Engineer: Which surface does our nanobody cover on its target, the MIP18 family-like domain-containing protein from Companilactobacillus?

Analyst: It covers helices near both ends of the chain and the adjoining loops, a mix of charged and hydrophobic patches. All structures and binding effects here are computed, and none is measured.

Engineer: The target sequence is: MDDKIMIIKNHLSEVIDPDMELDIINLGLIYDIELNQDICNIKMTMPTRSCQFGESITQNVIKAVEKIDFVSKCNLEMVWTPVWTKERMSKIARMTLGV

The starting nanobody, numbered sequentially rather than by an antibody scheme, is: QVQLQESGGGLVQAGGSLRLSCTVSGRSLDDANMGWFRQAAGKGREFVAAMIWGGRRAYHTDSVKGRFTISKDSAKNTMYLQMNSLKPEDTAVYYCAHEDPDSGRGPGESDINWGQGTQVTVSS

Structure prediction before any mutation:
């Protein structure tokens, strides 16, 4: 059970935000991952509502998750509450980037 | 529980080299952000180098670029810092750091685990 969630997270870490040059896991953009049999439901956000890479990032999330052999479908929900701030980033990543 | 053990510090003349090691127990280093930080006497702890989880990037602070290289040996669960062309200003206690980038489910809840540190002294 937890092994499958870790596999999903590892695939999600391949999705990079081009502006931040950091993966979406370390950015703290993934708010929830739920695996229901073979259907993966993901809630995520973006640093701003008008991010120009939002569509490409969300498409890359779906592609990354649907590559997984135990996942038949990825449902992605964009959420805006709580509002994302830099404090959701991992601490070493913030220190590395100077933010 | 994650535990970190640094080694490889010592006294070296300017221009010399040292390799620091940080052995991780309790968790695989491949599932975490790993970093080296240093603290000179009377100063705050500062970033030196890091490997960000996901195998994507290694980062070095500007003052050590080209001289220090972070690396790992996953079979030994050990991170290294190769320090070449050492200068007196590199003198500090060097700490390894571990962070699970997903350990905090809410904002700002991830914690950094620190080693006890290893002394590096560079004489002129």

That is our initial reference, the best design so far, which each step builds on and is compared with. In CDR1, binder Asn33 hydrogen-bonds to target Asn26 and Ser90 and packs against Ile92. In CDR3, Pro107 rests on target Arg88. Is binding preserved with arginine in place of Asn33 and isoleucine in place of Pro107?

Analyst: No, predicted binding is reduced, so the reference stays. The complex has no reliable pose, leaving the new contacts unknown, and neither substitution can be blamed individually.

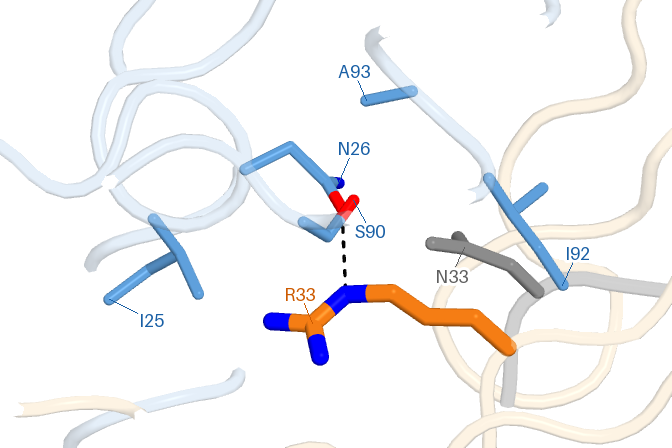
Arginine in place of Asn33 near target Asn26, Ser90 and Ile92, with the old side chain gray, the new one orange and target residues blue, as in all close-ups. Only one of the repeated predictions is pictured each time, with dashes for its possible hydrogen bonds; only those that persist from model to model count as bonds in the text.

Engineer: I'm worried that aspartate in place of Asn33, at those same contacts, might wreck binding. Should I be?

Analyst: Yes, binding is predicted to worsen on this reference. The pose is again too uncertain to explain why.

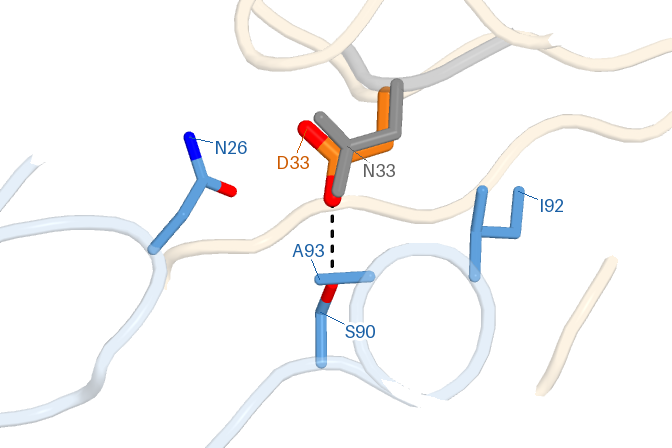
Aspartate in place of Asn33 near target Asn26, Ser90 and Ile92.

Engineer: In CDR2, Trp53 lies against target Lys9, Ser13 and Ile25. Does serine in place of Trp53 weaken or strengthen the grip?

Analyst: It strengthens the predicted grip, and this becomes the reference. Ser53 packs against target Asp23 and hydrogen-bonds to it. A small hydroxyl probably suits that carboxylate's surroundings better than a bulky ring.

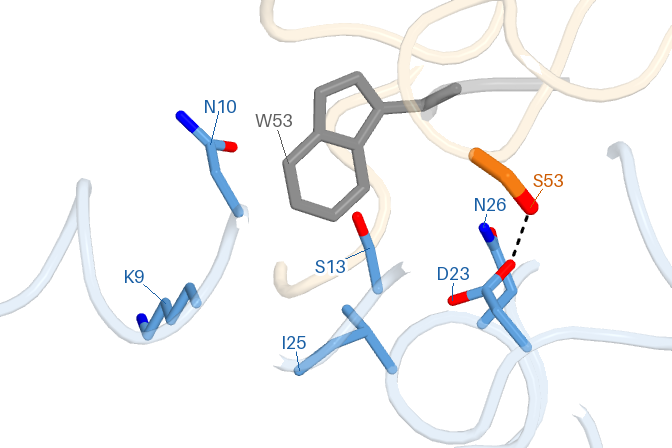
Serine in place of Trp53 near target Lys9, Ser13, Asp23 and Ile25.

Engineer: Asn33 keeps its contacts, while Pro101 in CDR3 only grazes target Ile25, Asn26 and Ser90. How does recognition change with aspartate in place of Asn33 and valine in place of Pro101?

Analyst: Predicted recognition is about unchanged, so neither is kept. Asp33 holds Ser90 and Ile92 but lacks the Asn26 bond, and Val101 packs against Ile25 and Asn26. Binder Asp102 loses its salt bridge to target Lys9. Gains and losses may cancel.

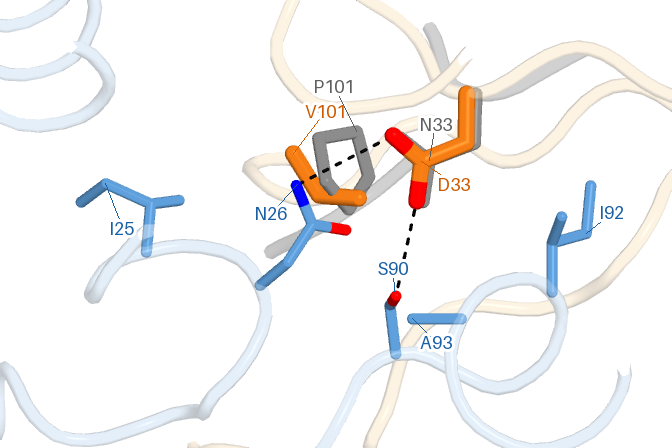
Aspartate in place of Asn33 and valine in place of Pro101 near target Ile25, Asn26, Ser90 and Ile92.

Engineer: Ala50 in CDR2 just brushes target Ile92 and Thr96. Is binding preserved with aspartate in place of Ala50?

Analyst: Yes, it is essentially preserved in the model, and the reference stands. Asp50 packs against both and hydrogen-bonds to Thr96. The cost of partly burying a charge may offset that bond.

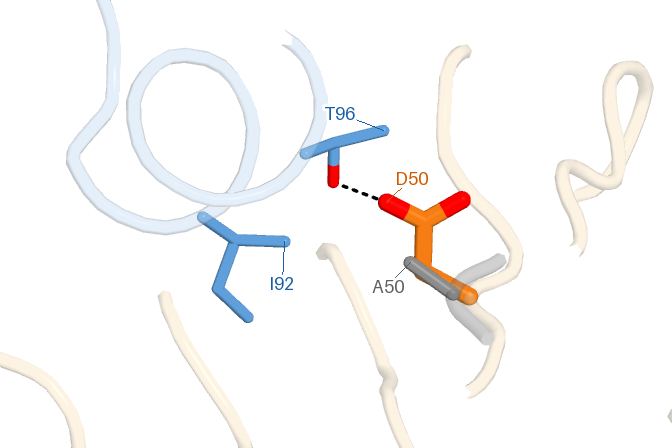
Aspartate in place of Ala50 near target Ile92 and Thr96.

Engineer: Should I worry about arginine in place of Ala50, beside the same residues?

Analyst: Yes, binding is predicted to be far worse. Arg50 forms a salt bridge with target Asp23 and touches Ile92, but the pose shifts. Binder Asn33 loses Ser90 and Ile92, and binder Ile52 loses Leu22. The long side chain seems to fit only by displacing its neighbors.

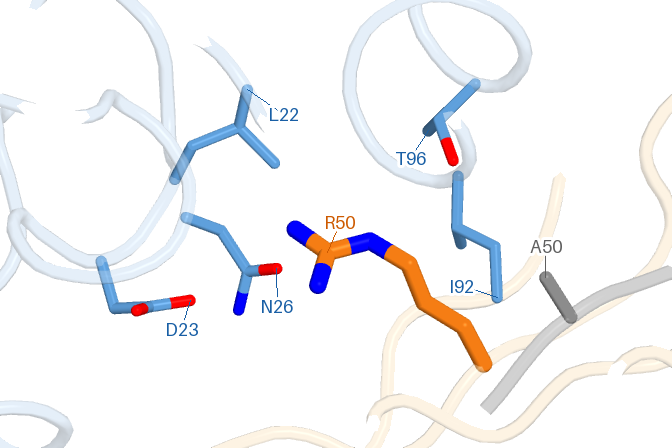
Arginine in place of Ala50 near target Leu22, Asp23, Ile92 and Thr96.

Engineer: Asp102 in CDR3 pairs with target Lys9, and Asn33 still meets Asn26, Ser90 and Ile92. What happens to the grip with aspartate in place of Asn33 and phenylalanine in place of Asp102?

Analyst: The modelled grip strengthens, and both enter the reference. Asp33 retains all of asparagine's contacts, while Phe102 trades the salt bridge for packing against Lys9. Binder Pro101 gains target Asn26, and binder Arg56 loses Glu14. The ring plausibly suits lysine's hydrocarbon stem, but the credit belongs to the pair.

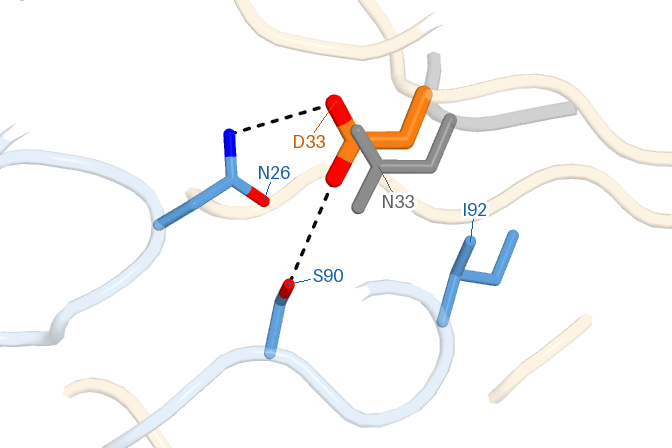
Aspartate in place of Asn33 near target Asn26, Ser90 and Ile92.

Engineer: Ser110 in CDR3 makes a backbone hydrogen bond to target Lys91. How does alanine in place of Ser110 alter recognition?

Analyst: Predicted recognition is much the same, so serine stays. Ala110 makes the same bond, suggesting that the hydroxyl is dispensable.

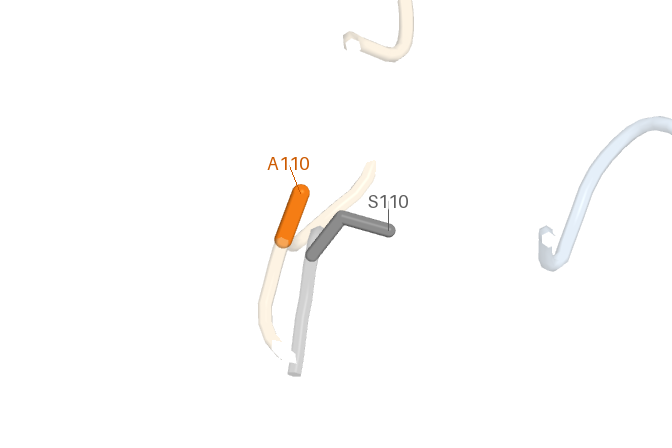
Alanine in place of Ser110, with no target residue close enough to be drawn.

Engineer: Pro107 now touches target Gly28 and Arg88, and Asp111 in CDR3 forms a salt bridge with Lys91. Is binding preserved with isoleucine in place of Pro107 and tryptophan in place of Asp111?

Analyst: Yes, predicted binding is essentially preserved, and neither is adopted. Ile107 moves onto target Tyr31 and Pro82, while Trp111 finds no lasting partner. Either the new packing compensates or the salt bridge matters little.

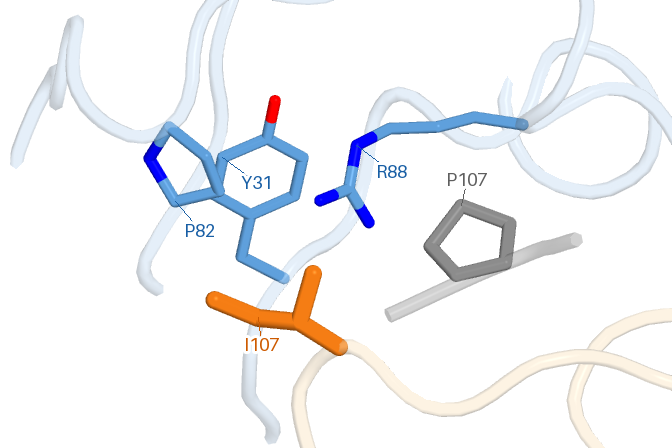
Isoleucine in place of Pro107 near target Tyr31, Pro82 and Arg88, with the old binder laid onto the new pose.

Engineer: Arg57 in CDR2 began with a salt bridge to target Glu21 but now only skims it and Ile16. Could isoleucine in place of Arg57 wreck binding?

Analyst: No, it seems to leave predicted binding alone, and the reference holds. Ile57 hardly reaches Glu21, so this position probably contributes little now. Binder Arg56 regains target Glu14, while binder Arg27 approaches the like-charged target Lys9.

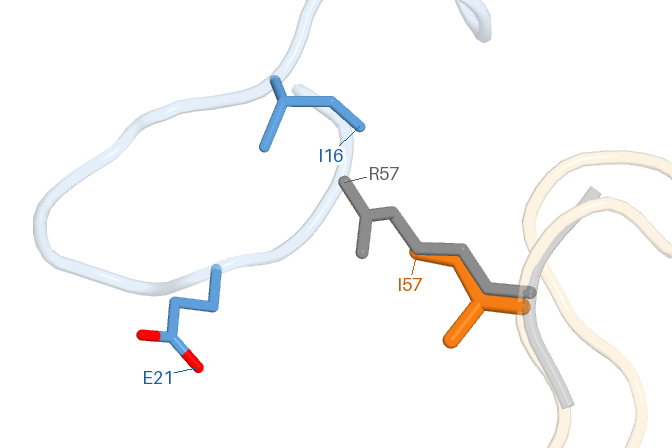
Isoleucine in place of Arg57 near target Ile16 and Glu21.

Engineer: Pro101 currently packs against target Ile25 and Asn26. Does valine in place of Pro101 weaken or strengthen the grip?

Analyst: It is predicted to strengthen it, giving a new reference. Val101 touches just Ile25, but binder Phe102 gains target Asn10 and Ser13. Releasing proline's backbone constraint may let that ring settle onto the helix. The earlier step with valine lacked the ring, which could explain the difference.

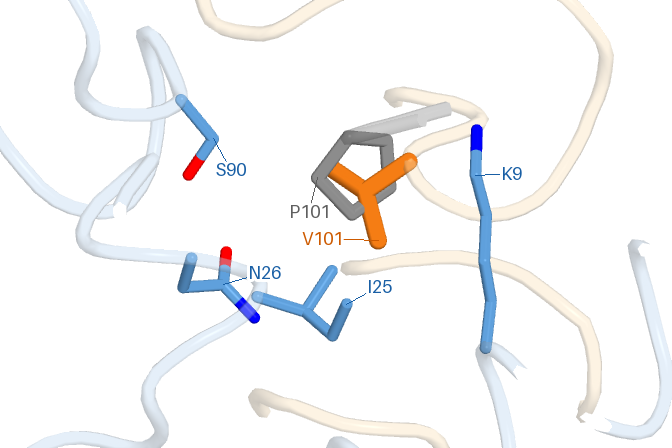
Valine in place of Pro101 near target Lys9, Ile25 and Asn26.

Engineer: Asp111 still pairs with target Lys91. How does leucine in place of Asp111 alter recognition?

Analyst: Computed recognition is essentially unchanged, so aspartate stays. Leu111 makes no stable contact. The salt bridge may be worth little because water competes for both charges.

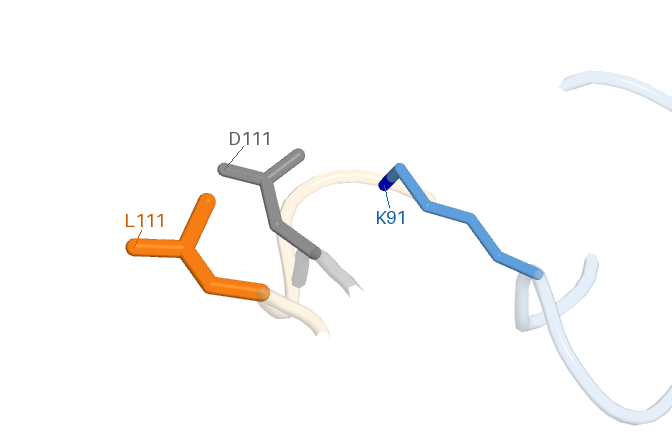
Leucine in place of Asp111 near target Lys91.

Engineer: Is binding preserved with serine in place of Asp111, that same partner of Lys91?

Analyst: Yes, it is about level in the predictions, and the reference remains. Ser111 has no persistent contact either. Binder Phe102 gains a backbone hydrogen bond to target Lys9, and Pro107 swaps target Tyr31 and Arg88 for Asn26 and Met89. The loop appears to adjust without net benefit.

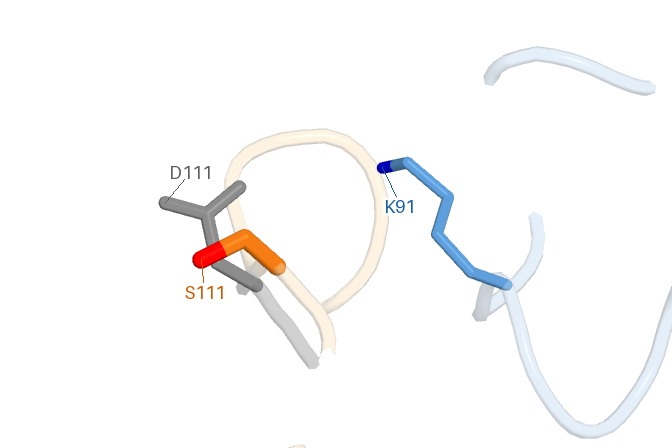
Serine in place of Asp111 near target Lys91.

Engineer: Arg56 in CDR2 now hydrogen-bonds to target Asn10 and Ser13, and Phe102 covers both, along with Lys9 and Ile25. Should I worry about glycine in place of Arg56 and threonine in place of Phe102?

Analyst: Yes, binding is expected to worsen, so both are dropped. Gly56 has no steady contact, and Thr102 reaches only Lys9. Binder Ser53 loses its Asp23 bond, and Pro107 leaves target Gly28 and Tyr31. Uncovering the helix probably hurts, though the two effects cannot be separated.

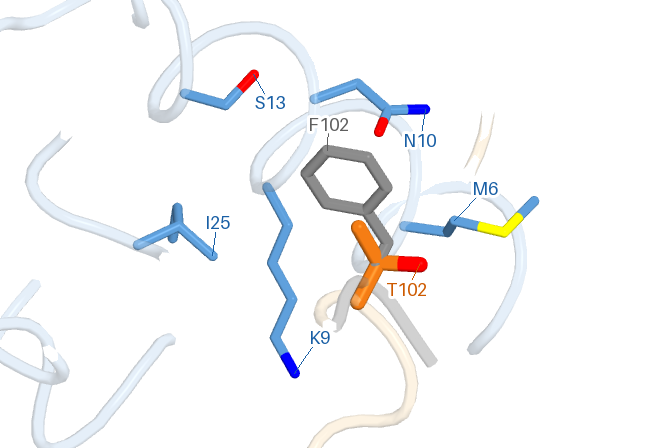
Threonine in place of Phe102 near target Lys9, Asn10, Ser13 and Ile25.

Engineer: Ala32 in CDR1 has no regular target contact, while Asp111 has its Lys91 bridge. What happens to the grip with serine in place of Ala32 and glutamate in place of Asp111?

Analyst: The predicted grip is essentially unchanged, and neither is carried forward. Ser32 also finds no partner, and Glu111 only brushes Lys91. That fits a tolerant position 111.

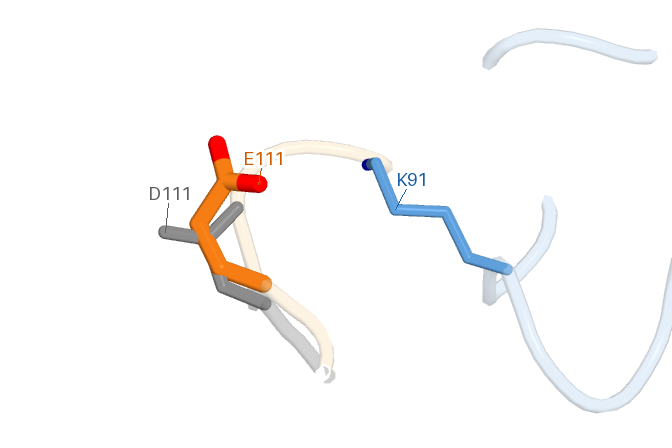
Glutamate in place of Asp111 near target Lys91.

Engineer: Glu99 in CDR3 packs against target Ser90, Lys91 and Ile92 and hydrogen-bonds to the backbone of Lys91 and Ile92. How does lysine in place of Glu99 alter recognition?

Analyst: Predicted recognition is far worse. Lys99 still touches Ser90 and Ile92, but the hydrogen bonds vanish. Binder Gly108 and Ser110 lose their backbone bonds to target Arg88 and Lys91, respectively, and Pro107 leaves Gly28. The carboxylate likely anchors the loop by accepting bonds from backbone amides at the start of a target helix, which lysine's side chain cannot do.

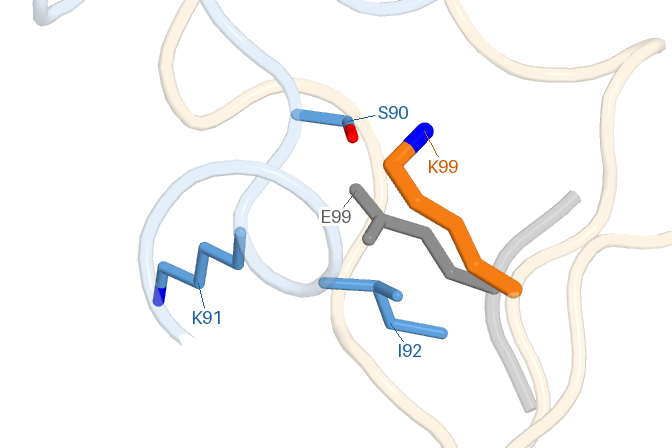
Lysine in place of Glu99 near target Ser90, Lys91 and Ile92.

Engineer: Ser53 bonds to target Asp23, and Pro107 rests on Gly28, Tyr31 and Arg88. Is binding preserved with tryptophan in place of Ser53 and valine in place of Pro107?

Analyst: No, modelled binding is reduced, and the reference stays. Trp53 touches target Ser13 instead of Asp23, Val107 keeps only Tyr31, and binder Gly108 loses its bond to Arg88. This agrees with serine's earlier advantage, although valine may share the blame.

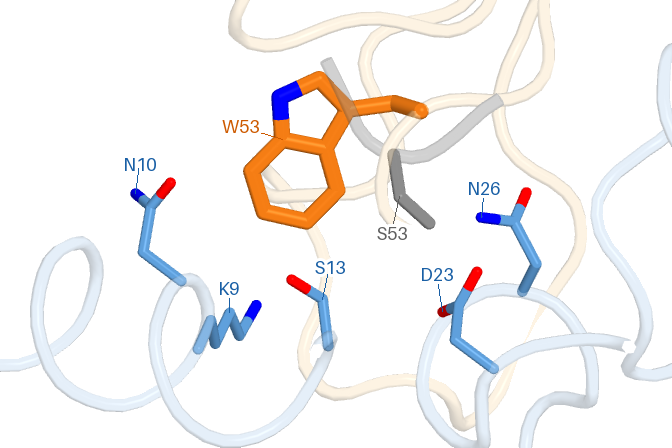
Tryptophan in place of Ser53 near target Lys9, Ser13 and Asp23.

Engineer: Val101 touches target Ile25, and the backbone of Ser110 bonds to Lys91. Might tyrosine in place of Val101 and tryptophan in place of Ser110 wreck binding?

Analyst: Yes, binding is predicted to be much worse. Tyr101 still meets Ile25, and Trp110 keeps the backbone bond while packing against Ile25 and Ser90. Binder Phe102, however, loses Ser13 and Ile25. The added bulk probably crowds it out, though either ring could be responsible.

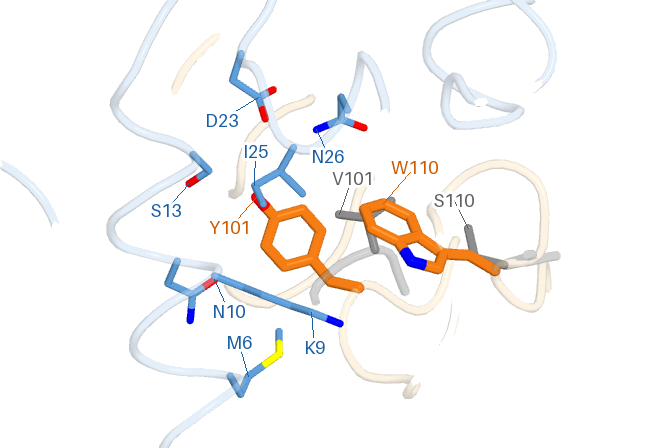
Tyrosine in place of Val101 and tryptophan in place of Ser110 near target Lys9, Ser13, Ile25 and Asn26.

Engineer: Which design comes out best overall?

Analyst: The reference carrying Asp33, Ser53, Val101 and Phe102. It is predicted to bind far better than the start, with moderate confidence in the interface.

Its sequence is: QVQLQESGGGLVQAGGSLRLSCTVSGRSLDDADMGWFRQAAGKGREFVAAMISGGRRAYHTDSVKGRFTISKDSAKNTMYLQMNSLKPEDTAVYYCAHEDVFSGRGPGESDINWGQGTQVTVSS

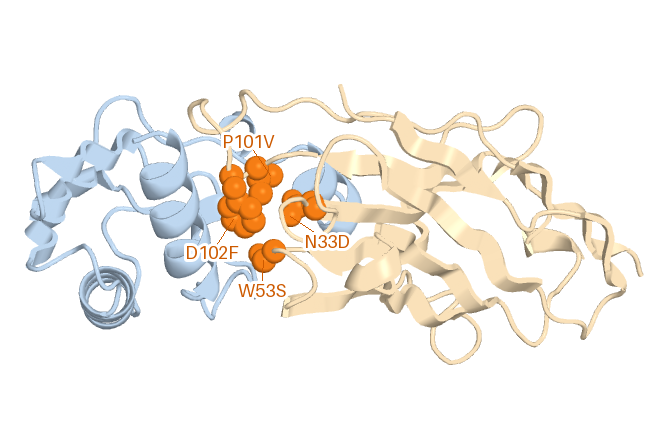
The whole final complex, with the target pale blue, the binder pale orange and side chains that differ from the start as orange spheres.

Engineer: So what does this target want from a binder?

Analyst: The predictions favor glutamate at binder position 99, facing the backbone of target Lys91 and Ile92, and a small hydroxyl at 53 for target Asp23. They favor compact valine at 101 beside phenylalanine at 102, covering target Lys9, Asn10, Ser13 and Ile25, with binder Arg56 bonding nearby. At 33, asparagine or aspartate can engage target Asn26 and Ser90, but aspartate's value depends on context. Framework Phe37 and Phe47 cover target Met95 and Thr96, though no step tests them.

Binder positions 57 and 111 look tolerant, and alanine serves as well as serine at 110. The predictions argue against lysine at 99, arginine at 50, tryptophan at 53, large rings at 101 and 110 together, and shrinking 56 and 102 together. They reward a new contact only when it leaves the main anchors seated.